Client: The target is a coil containing protein from Mukerjeevirus.

Target sequence: MINWIRKYFHQRKLDRTNIAMHELMHIAHTCRTNLIRYQEMIEEGTSISTIRAISRQEDTDLGRTIAKHMCVLHGSDSAVMRESRKYLHNIINQAEAELGRPLHPALKTF

Starting minibinder: MSDKPMTKKQRRVTLKAVKEAIALVDYIRKNADDPVGGVILIYQVQLVVSPEFDAIEKAGEEEN

Computed backbone of the complex, before any changes:
């Protein structure tokens, strides 16, 4: 009985984790789409102040969605989150090495 | 006043910054072994672009 209850809650957590992963993958696609949209607006001659306003709204909307799903994922293991941050710093270092120049410092404060 | 068109220099620099951000997103998607970590970093790339627009605009005004 205790094993059945543990398996039930484990399966529910897996289902919510899978949903959060799918929504996060959609966010990655949305981020790329937004960047392409900014490129298009620049090419069309849209003012930089208008592009900034749009990008700030998009950043805010995505931040809310990420915070929602991160509550599902972050509650599972704090060690995973620490390793994820180390991983992010390593991939930034790799990208800087391939580009031959530093990237924006804000990417390293995560 | 605040909504004036970008100069040639501002447009060139701004396009370069955005194209580099797209390339970085694609690099992260290809090289990230942790899908959650990869998505968070991709969001951080987009988050950084707004202040870069600010800095690019100011640099263009000061330089000509």
């Amino acid at each position: 009985m205790i094993n059945w209850i543990r398996k039930y809650f484990h399966q529910r957590k897996l289902d919510r984790t899978n949903i959060a992963m799918h929504e996060l993958m959609h966010i990655a696609h949305t981020c790329r789409t937004n960047l392409i949209r900014y490129q298009e607006m620049i090419e069309e001659g849209t003012s930089i102040s208008t592009i900034r306003a749009i990008s700030r709204q998009e950043d805010t909307d995505l931040g809310r969605t990420i915070a929602k799903h991160m509550c599902v994922l972050h509650g599972s293991d704090s060690a995973v989150m620490r390793e994820s941050r180390k991983y992010l710093h390593n991939i930034i270092n790799q990208a800087e090495a391939e580009l031959g120049r530093p990237l924006h410092p804000a990417l390293k404060t995560f | 006043m605040s909504d004036k068109p970008m100069t040639k220099k501002q447009r060139r620099v701004t396009l370069k910054a955005v194209k580099e951000a797209i390339a970085l997103v694609d690099y992260i998607r290809k090289n990230a072994d942790d899908p959650v970590g990869g998505v968070i970093l991709i969001y951080q790339v987009q988050l950084v672009v707004s202040p870069e627009f600010d800095a690019i605009e100011k640099a263009g005004e000061e330089e000509n």

Consultant: All structures and binding outcomes here are computed rather than measured.

Client: What do the binder mutations P35D, V45D, V48A and E57Y do?

Consultant: They give a much poorer predicted binder. In the starting binder's second helix, Pro35 rests on target Met21 and Met25, Val48 on target Leu107, and Glu57 on target Ile48, while Val45 has no regular partner. The variant cannot be placed reliably, so its contacts are unknown. Charge near hydrophobic surfaces may hurt, but no single mutation can be blamed.

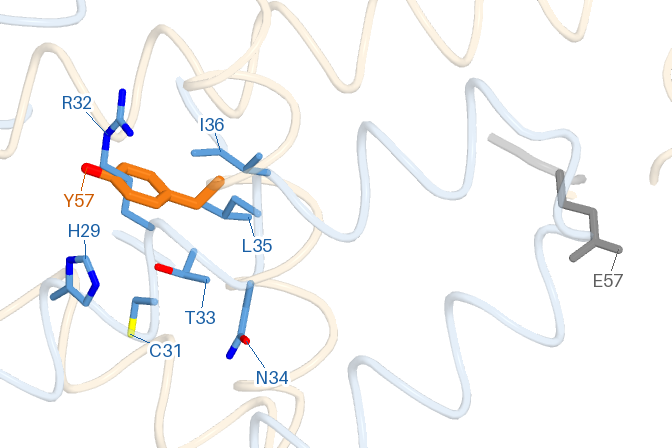
E57Y, overlaid on the earlier pose, is shown with the old side chain gray, the new one orange and target residues, including Arg32 and Leu35, blue. Throughout, dashed lines are the polar contacts of just the one model drawn; the text follows the consensus of the predictions, so the two can differ.

Client: What about V39T with I56A?

Consultant: The modelled interaction gets stronger, and this becomes the baseline. Binder Thr39 keeps valine's contacts with target Leu24, Ile27 and Ala28, and its hydroxyl adds a hydrogen bond to the Leu24 backbone. Position 56 goes from no stable contact to grazing target Ile48. The added bond plausibly helps, though neither mutation is tested alone.

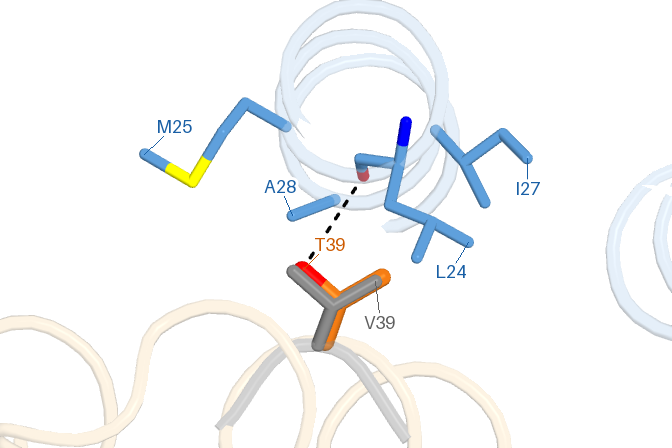
V39T is shown with target Leu24, Ile27 and Ala28.

Client: And L15Y with A21T, in the first helix?

Consultant: This is a poorer predicted binder. Tyr15 retains leucine's contacts with target Gln39, Ile42 and Glu43 and hydrogen-bonds to Glu43, while Thr21 stays on target Leu35. Elsewhere, binder Val18, Lys19 and Tyr43 lose contacts, so the larger side chains may disturb the fit.

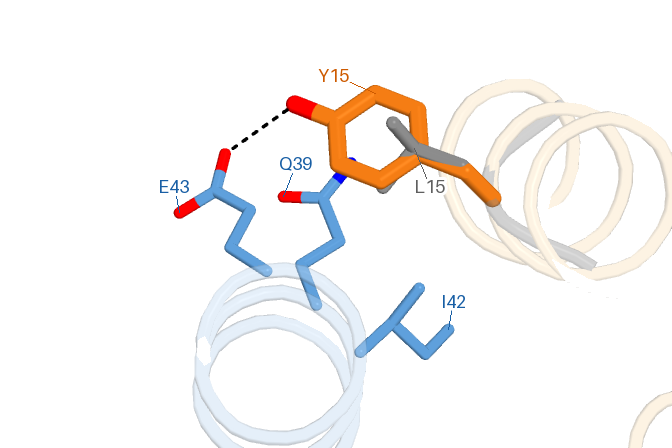
L15Y is shown with target Gln39, Ile42 and Glu43.

Client: How do Y27F and D33S fare?

Consultant: Predicted binding is about the same. Binder Phe27 covers target Ile91, Gln94, Ala95 and Glu98 as tyrosine does, suggesting the hydroxyl is dispensable. Loop position 33 bonds to target Tyr87 through its backbone, which serine also supplies.

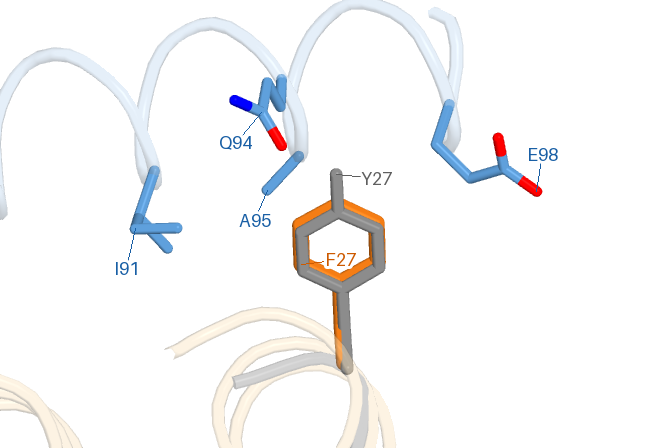
Y27F is shown with target Ile91, Gln94, Ala95 and Glu98.

Client: The next round pairs I22Q with F53D.

Consultant: The modelled interaction gets much weaker. In the baseline, Ile22 lies on target Leu35 and Ile36, and Phe53 sits among target Tyr38, Ile48, Ile51, Arg52 and Ser55. The variant has no dependable placement. Polar replacements probably remove important hydrophobic packing at one or both sites.

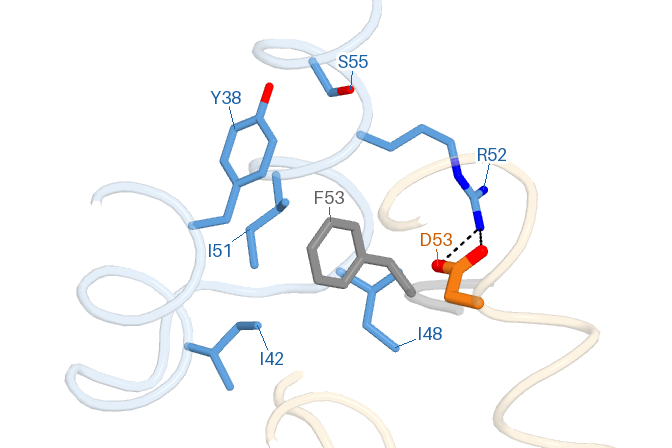
F53D is shown with target Tyr38, Ile48, Ile51 and Arg52.

Client: What if Y27F comes with R11K?

Consultant: The prediction hardly moves. Binder Lys11 keeps arginine's contact with target Ile42 and adds a hydrogen bond to the backbone of target Glu43, without evident benefit. Phe27 again preserves tyrosine's contacts.

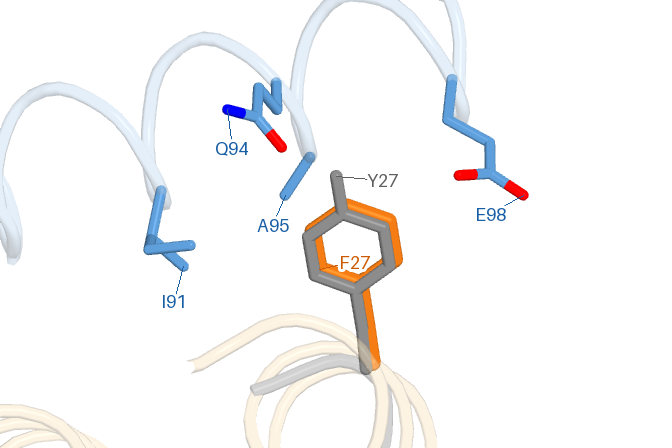
Y27F appears beside target Ile91, Gln94, Ala95 and Glu98.

Client: And Y43F with D54L?

Consultant: Modelled binding holds level. Binder Phe43 still fits against target Cys31, Asp59, Leu62, Gly63 and Ile66, without tyrosine's hydrogen bond to the Asp59 backbone. Leu54 touches target Arg52 but gives up aspartate's salt bridge. Neither polar link seems essential.

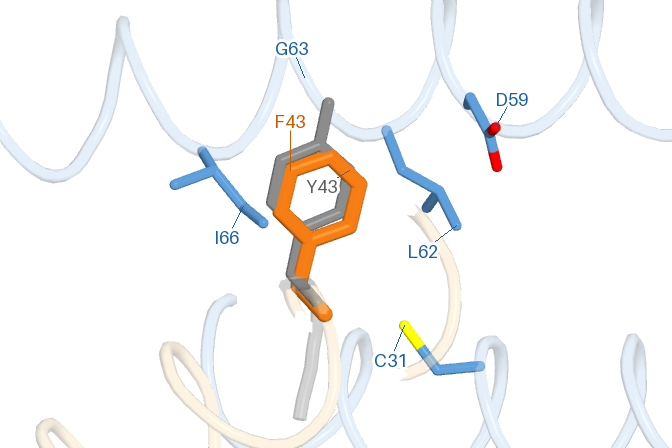
Y43F is shown with target Cys31, Asp59, Leu62 and Ile66.

Client: What comes of Y27H and Q46T?

Consultant: They give a comparable predicted binder. His27 keeps only target Ala95 from tyrosine's patch, suggesting that packing matters little. The shorter Thr46 loses glutamine's hydrogen bond to target Asn34 but keeps the one to Asp59, and touches Leu35 as well as Cys31.

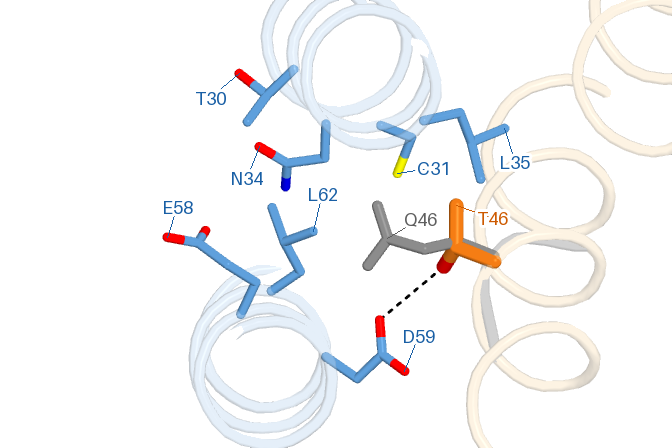
Q46T is shown with target Cys31, Asn34, Leu35 and Asp59.

Client: How about V25M alone?

Consultant: There is no clear change in predicted binding. The longer methionine extends valine's contact with target Arg32 to Cys31 and Leu35. Binder Val18, Ala21 and Leu24 lose contacts while others form at target His104, so gains and losses may cancel.

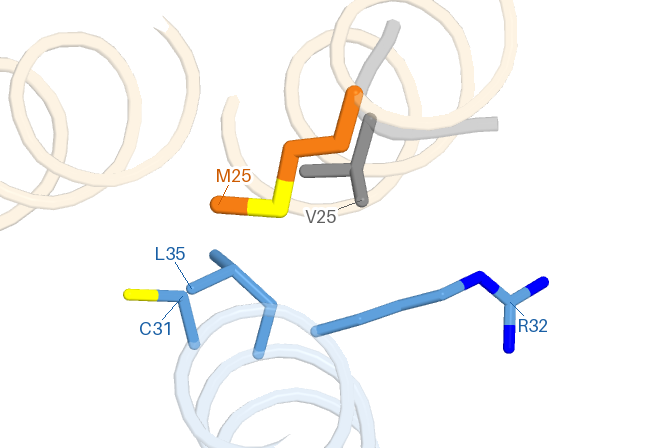
V25M is shown with target Cys31, Arg32 and Leu35.

Client: This round combines D26S, D34S, L47Q and E57R.

Consultant: The modelled interaction gets weaker. Ser26 trades a salt bridge with target Arg32 for a hydrogen bond, Ser34 leaves target Tyr87, and Gln47 only brushes target Asp59, where leucine packs. Arg57 replaces glutamate's salt bridge to target Arg52 with a nearby positive charge. Worse charge pairing is a plausible cause, though the effects cannot be separated.

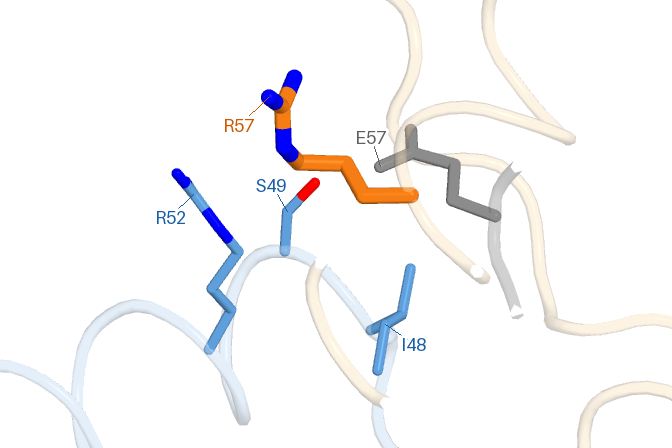
E57R is shown with target Ile48, Ser49 and Arg52, the old binder overlaid on the new pose.

Client: What about D3N, R29Q, E52V and D54E?

Consultant: The result is a much better predicted binder and the new baseline. Binder Glu52 only skims target His104, whereas the hydrophobic Val52 settles on target Ala95. Gln29 removes a positive charge near target Arg32, Glu54 moves its salt bridge from target Arg52 to Arg56, and Asn3 loses the loop's side-chain hydrogen bond to target Ser49. The binder also shifts: its Lys9 and Arg12 engage target Glu98, and its Val13 meets Ala95, while its Tyr27 leaves both. This round alone cannot assign credit.

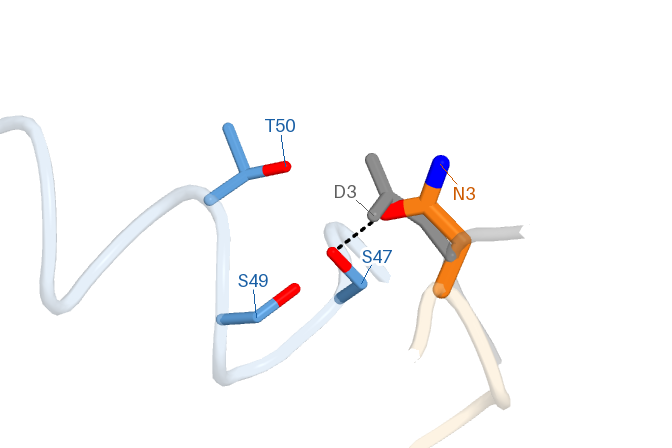
D3N is shown with target Ser47, Ser49 and Thr50, the old binder overlaid on the new pose.

Client: What does E54D do to that baseline?

Consultant: Predicted binding stays much the same. Aspartate pairs with target Arg52 instead of Arg56, so either acid appears to find a partner.

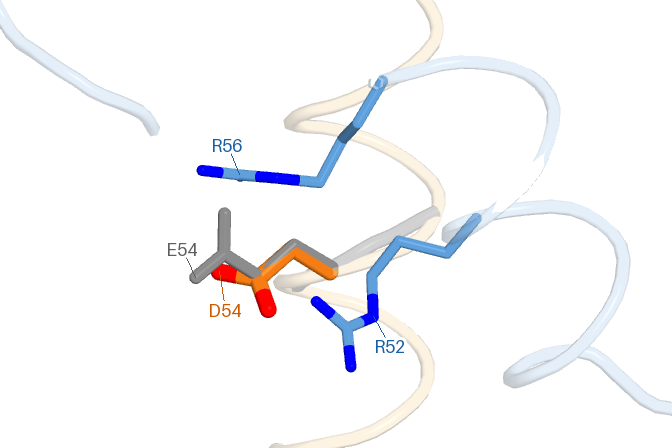
E54D is shown with target Arg52 and Arg56.

Client: And Q29R?

Consultant: The modelled interaction is essentially unchanged. Glutamine lightly touches target Ala28 and Arg32, while arginine lies against Arg32 despite their shared charge. Relieving that repulsion probably does not explain the earlier gain.

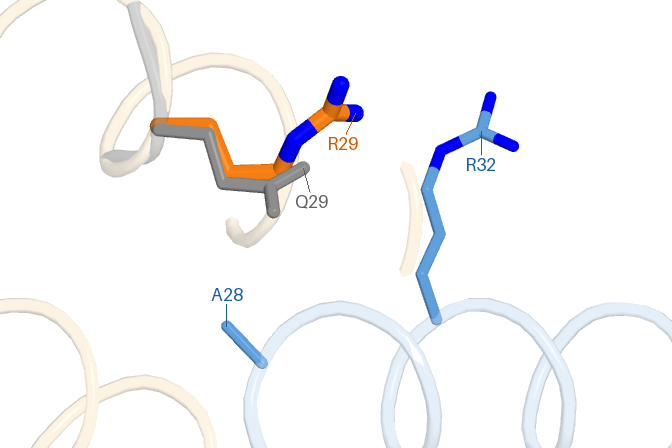
Q29R is shown with target Ala28 and Arg32.

Client: How do R12Y, G37W, Y43L and A59Q fare?

Consultant: They make a poorer predicted binder. Tyr12 touches target Glu98 but loses arginine's salt bridge. Leu43 keeps target Cys31, Leu62 and Ile66 but loses tyrosine's packing and hydrogen bonds at Asp59 and Gly63. Bulky Trp37 meets target Leu73 and His74, where glycine skims Gly75 and Met81, and nearby binder Asp34 loses its bonds to target Ser76. Gln59 sits more firmly on target Leu99 than alanine does. Any of the losses could contribute.

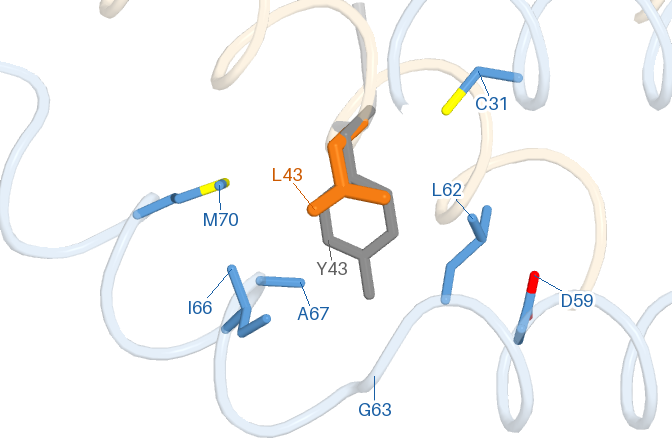
Y43L is shown with target Cys31, Asp59, Leu62, Gly63 and Ile66.

Client: What happens with I40L?

Consultant: It is an equivalent predicted binder. Both isomers make only slight contact with target Met70, and leucine also grazes Ile66, so branching seems unimportant here.

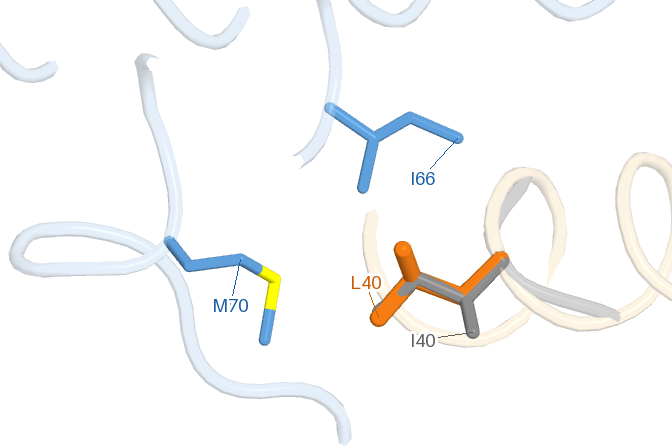
I40L is shown with target Ile66 and Met70.

Client: And N3D with R12K?

Consultant: Little changes in modelled binding. Binder Lys12 preserves the salt bridge to target Glu98. Asp3 grazes only target Ser47, while asparagine also grazes Ser49 and Thr50. Since reverting positions 3, 29 and 54 in separate rounds costs little, E52V is the likeliest source of the large gain, though only by elimination.

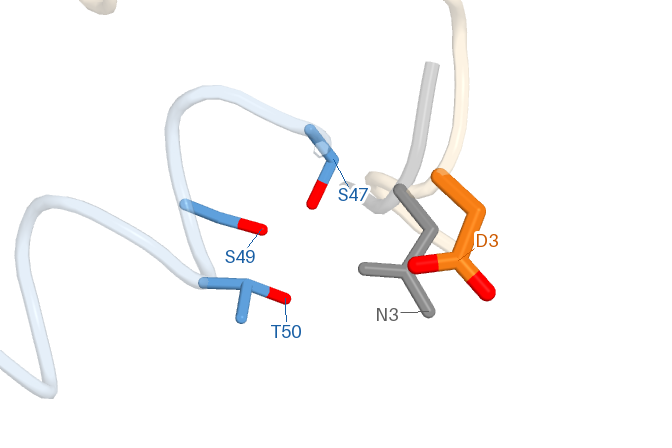
N3D is shown with target Ser47, Ser49 and Thr50.

Client: What about P51G?

Consultant: The modelled interaction gets stronger, making this the baseline. Proline rests against target Leu107, while glycine scarcely reaches Leu103 and Leu107, so contacts do not explain the gain. Removing a proline from within the binder's second helix may relieve strain.

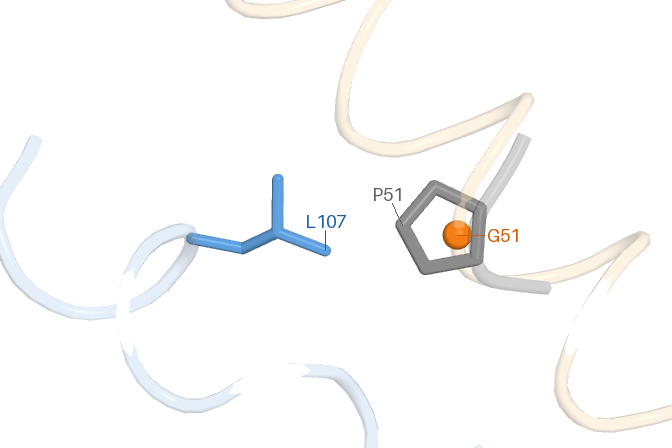
P51G is shown with target Leu107.

Client: Which design is best overall?

Consultant: The one carrying D3N, R29Q, V39T, P51G, E52V, D54E and I56A, a much better predicted binder than the start.

Its sequence: MSNKPMTKKQRRVTLKAVKEAIALVDYIQKNADDPVGGTILIYQVQLVVSGVFEAAEKAGEEEN

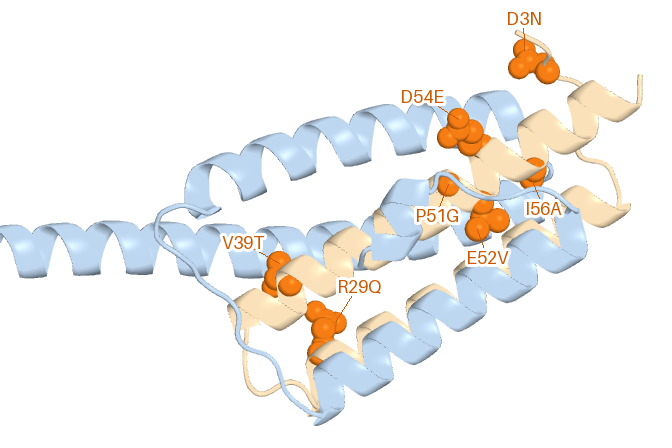
The whole final complex shows the target in pale blue and the binder in pale orange, with side chains that differ from the start as orange spheres.

Client: What does this target want from a binder?

Consultant: The predictions favor hydrophobic packing against its helices: binder Ile22 on target Leu35 and Ile36, Phe53 among target Tyr38, Ile48 and Ile51, and an aromatic ring at 43 beside target Leu62 and Ile66. They also favor glycine over proline at 51, and probably a small hydrophobic residue at 52 facing target Ala95.

Among polar contacts, the preferred designs have threonine at 39 bonding to the target's backbone, a positive residue at 12 for target Glu98, and acids at 26 and 57 near target Arg32 and Arg52. Binder positions 3, 27, 29, 40 and 54 tolerate the alternatives tried.

The predictions argue against polar residues at 22 and 53, acids at 35 and 45, arginine at 57, and extra bulk at 15, 21 and 37. Those warnings come from combined mutations, so each is an inference.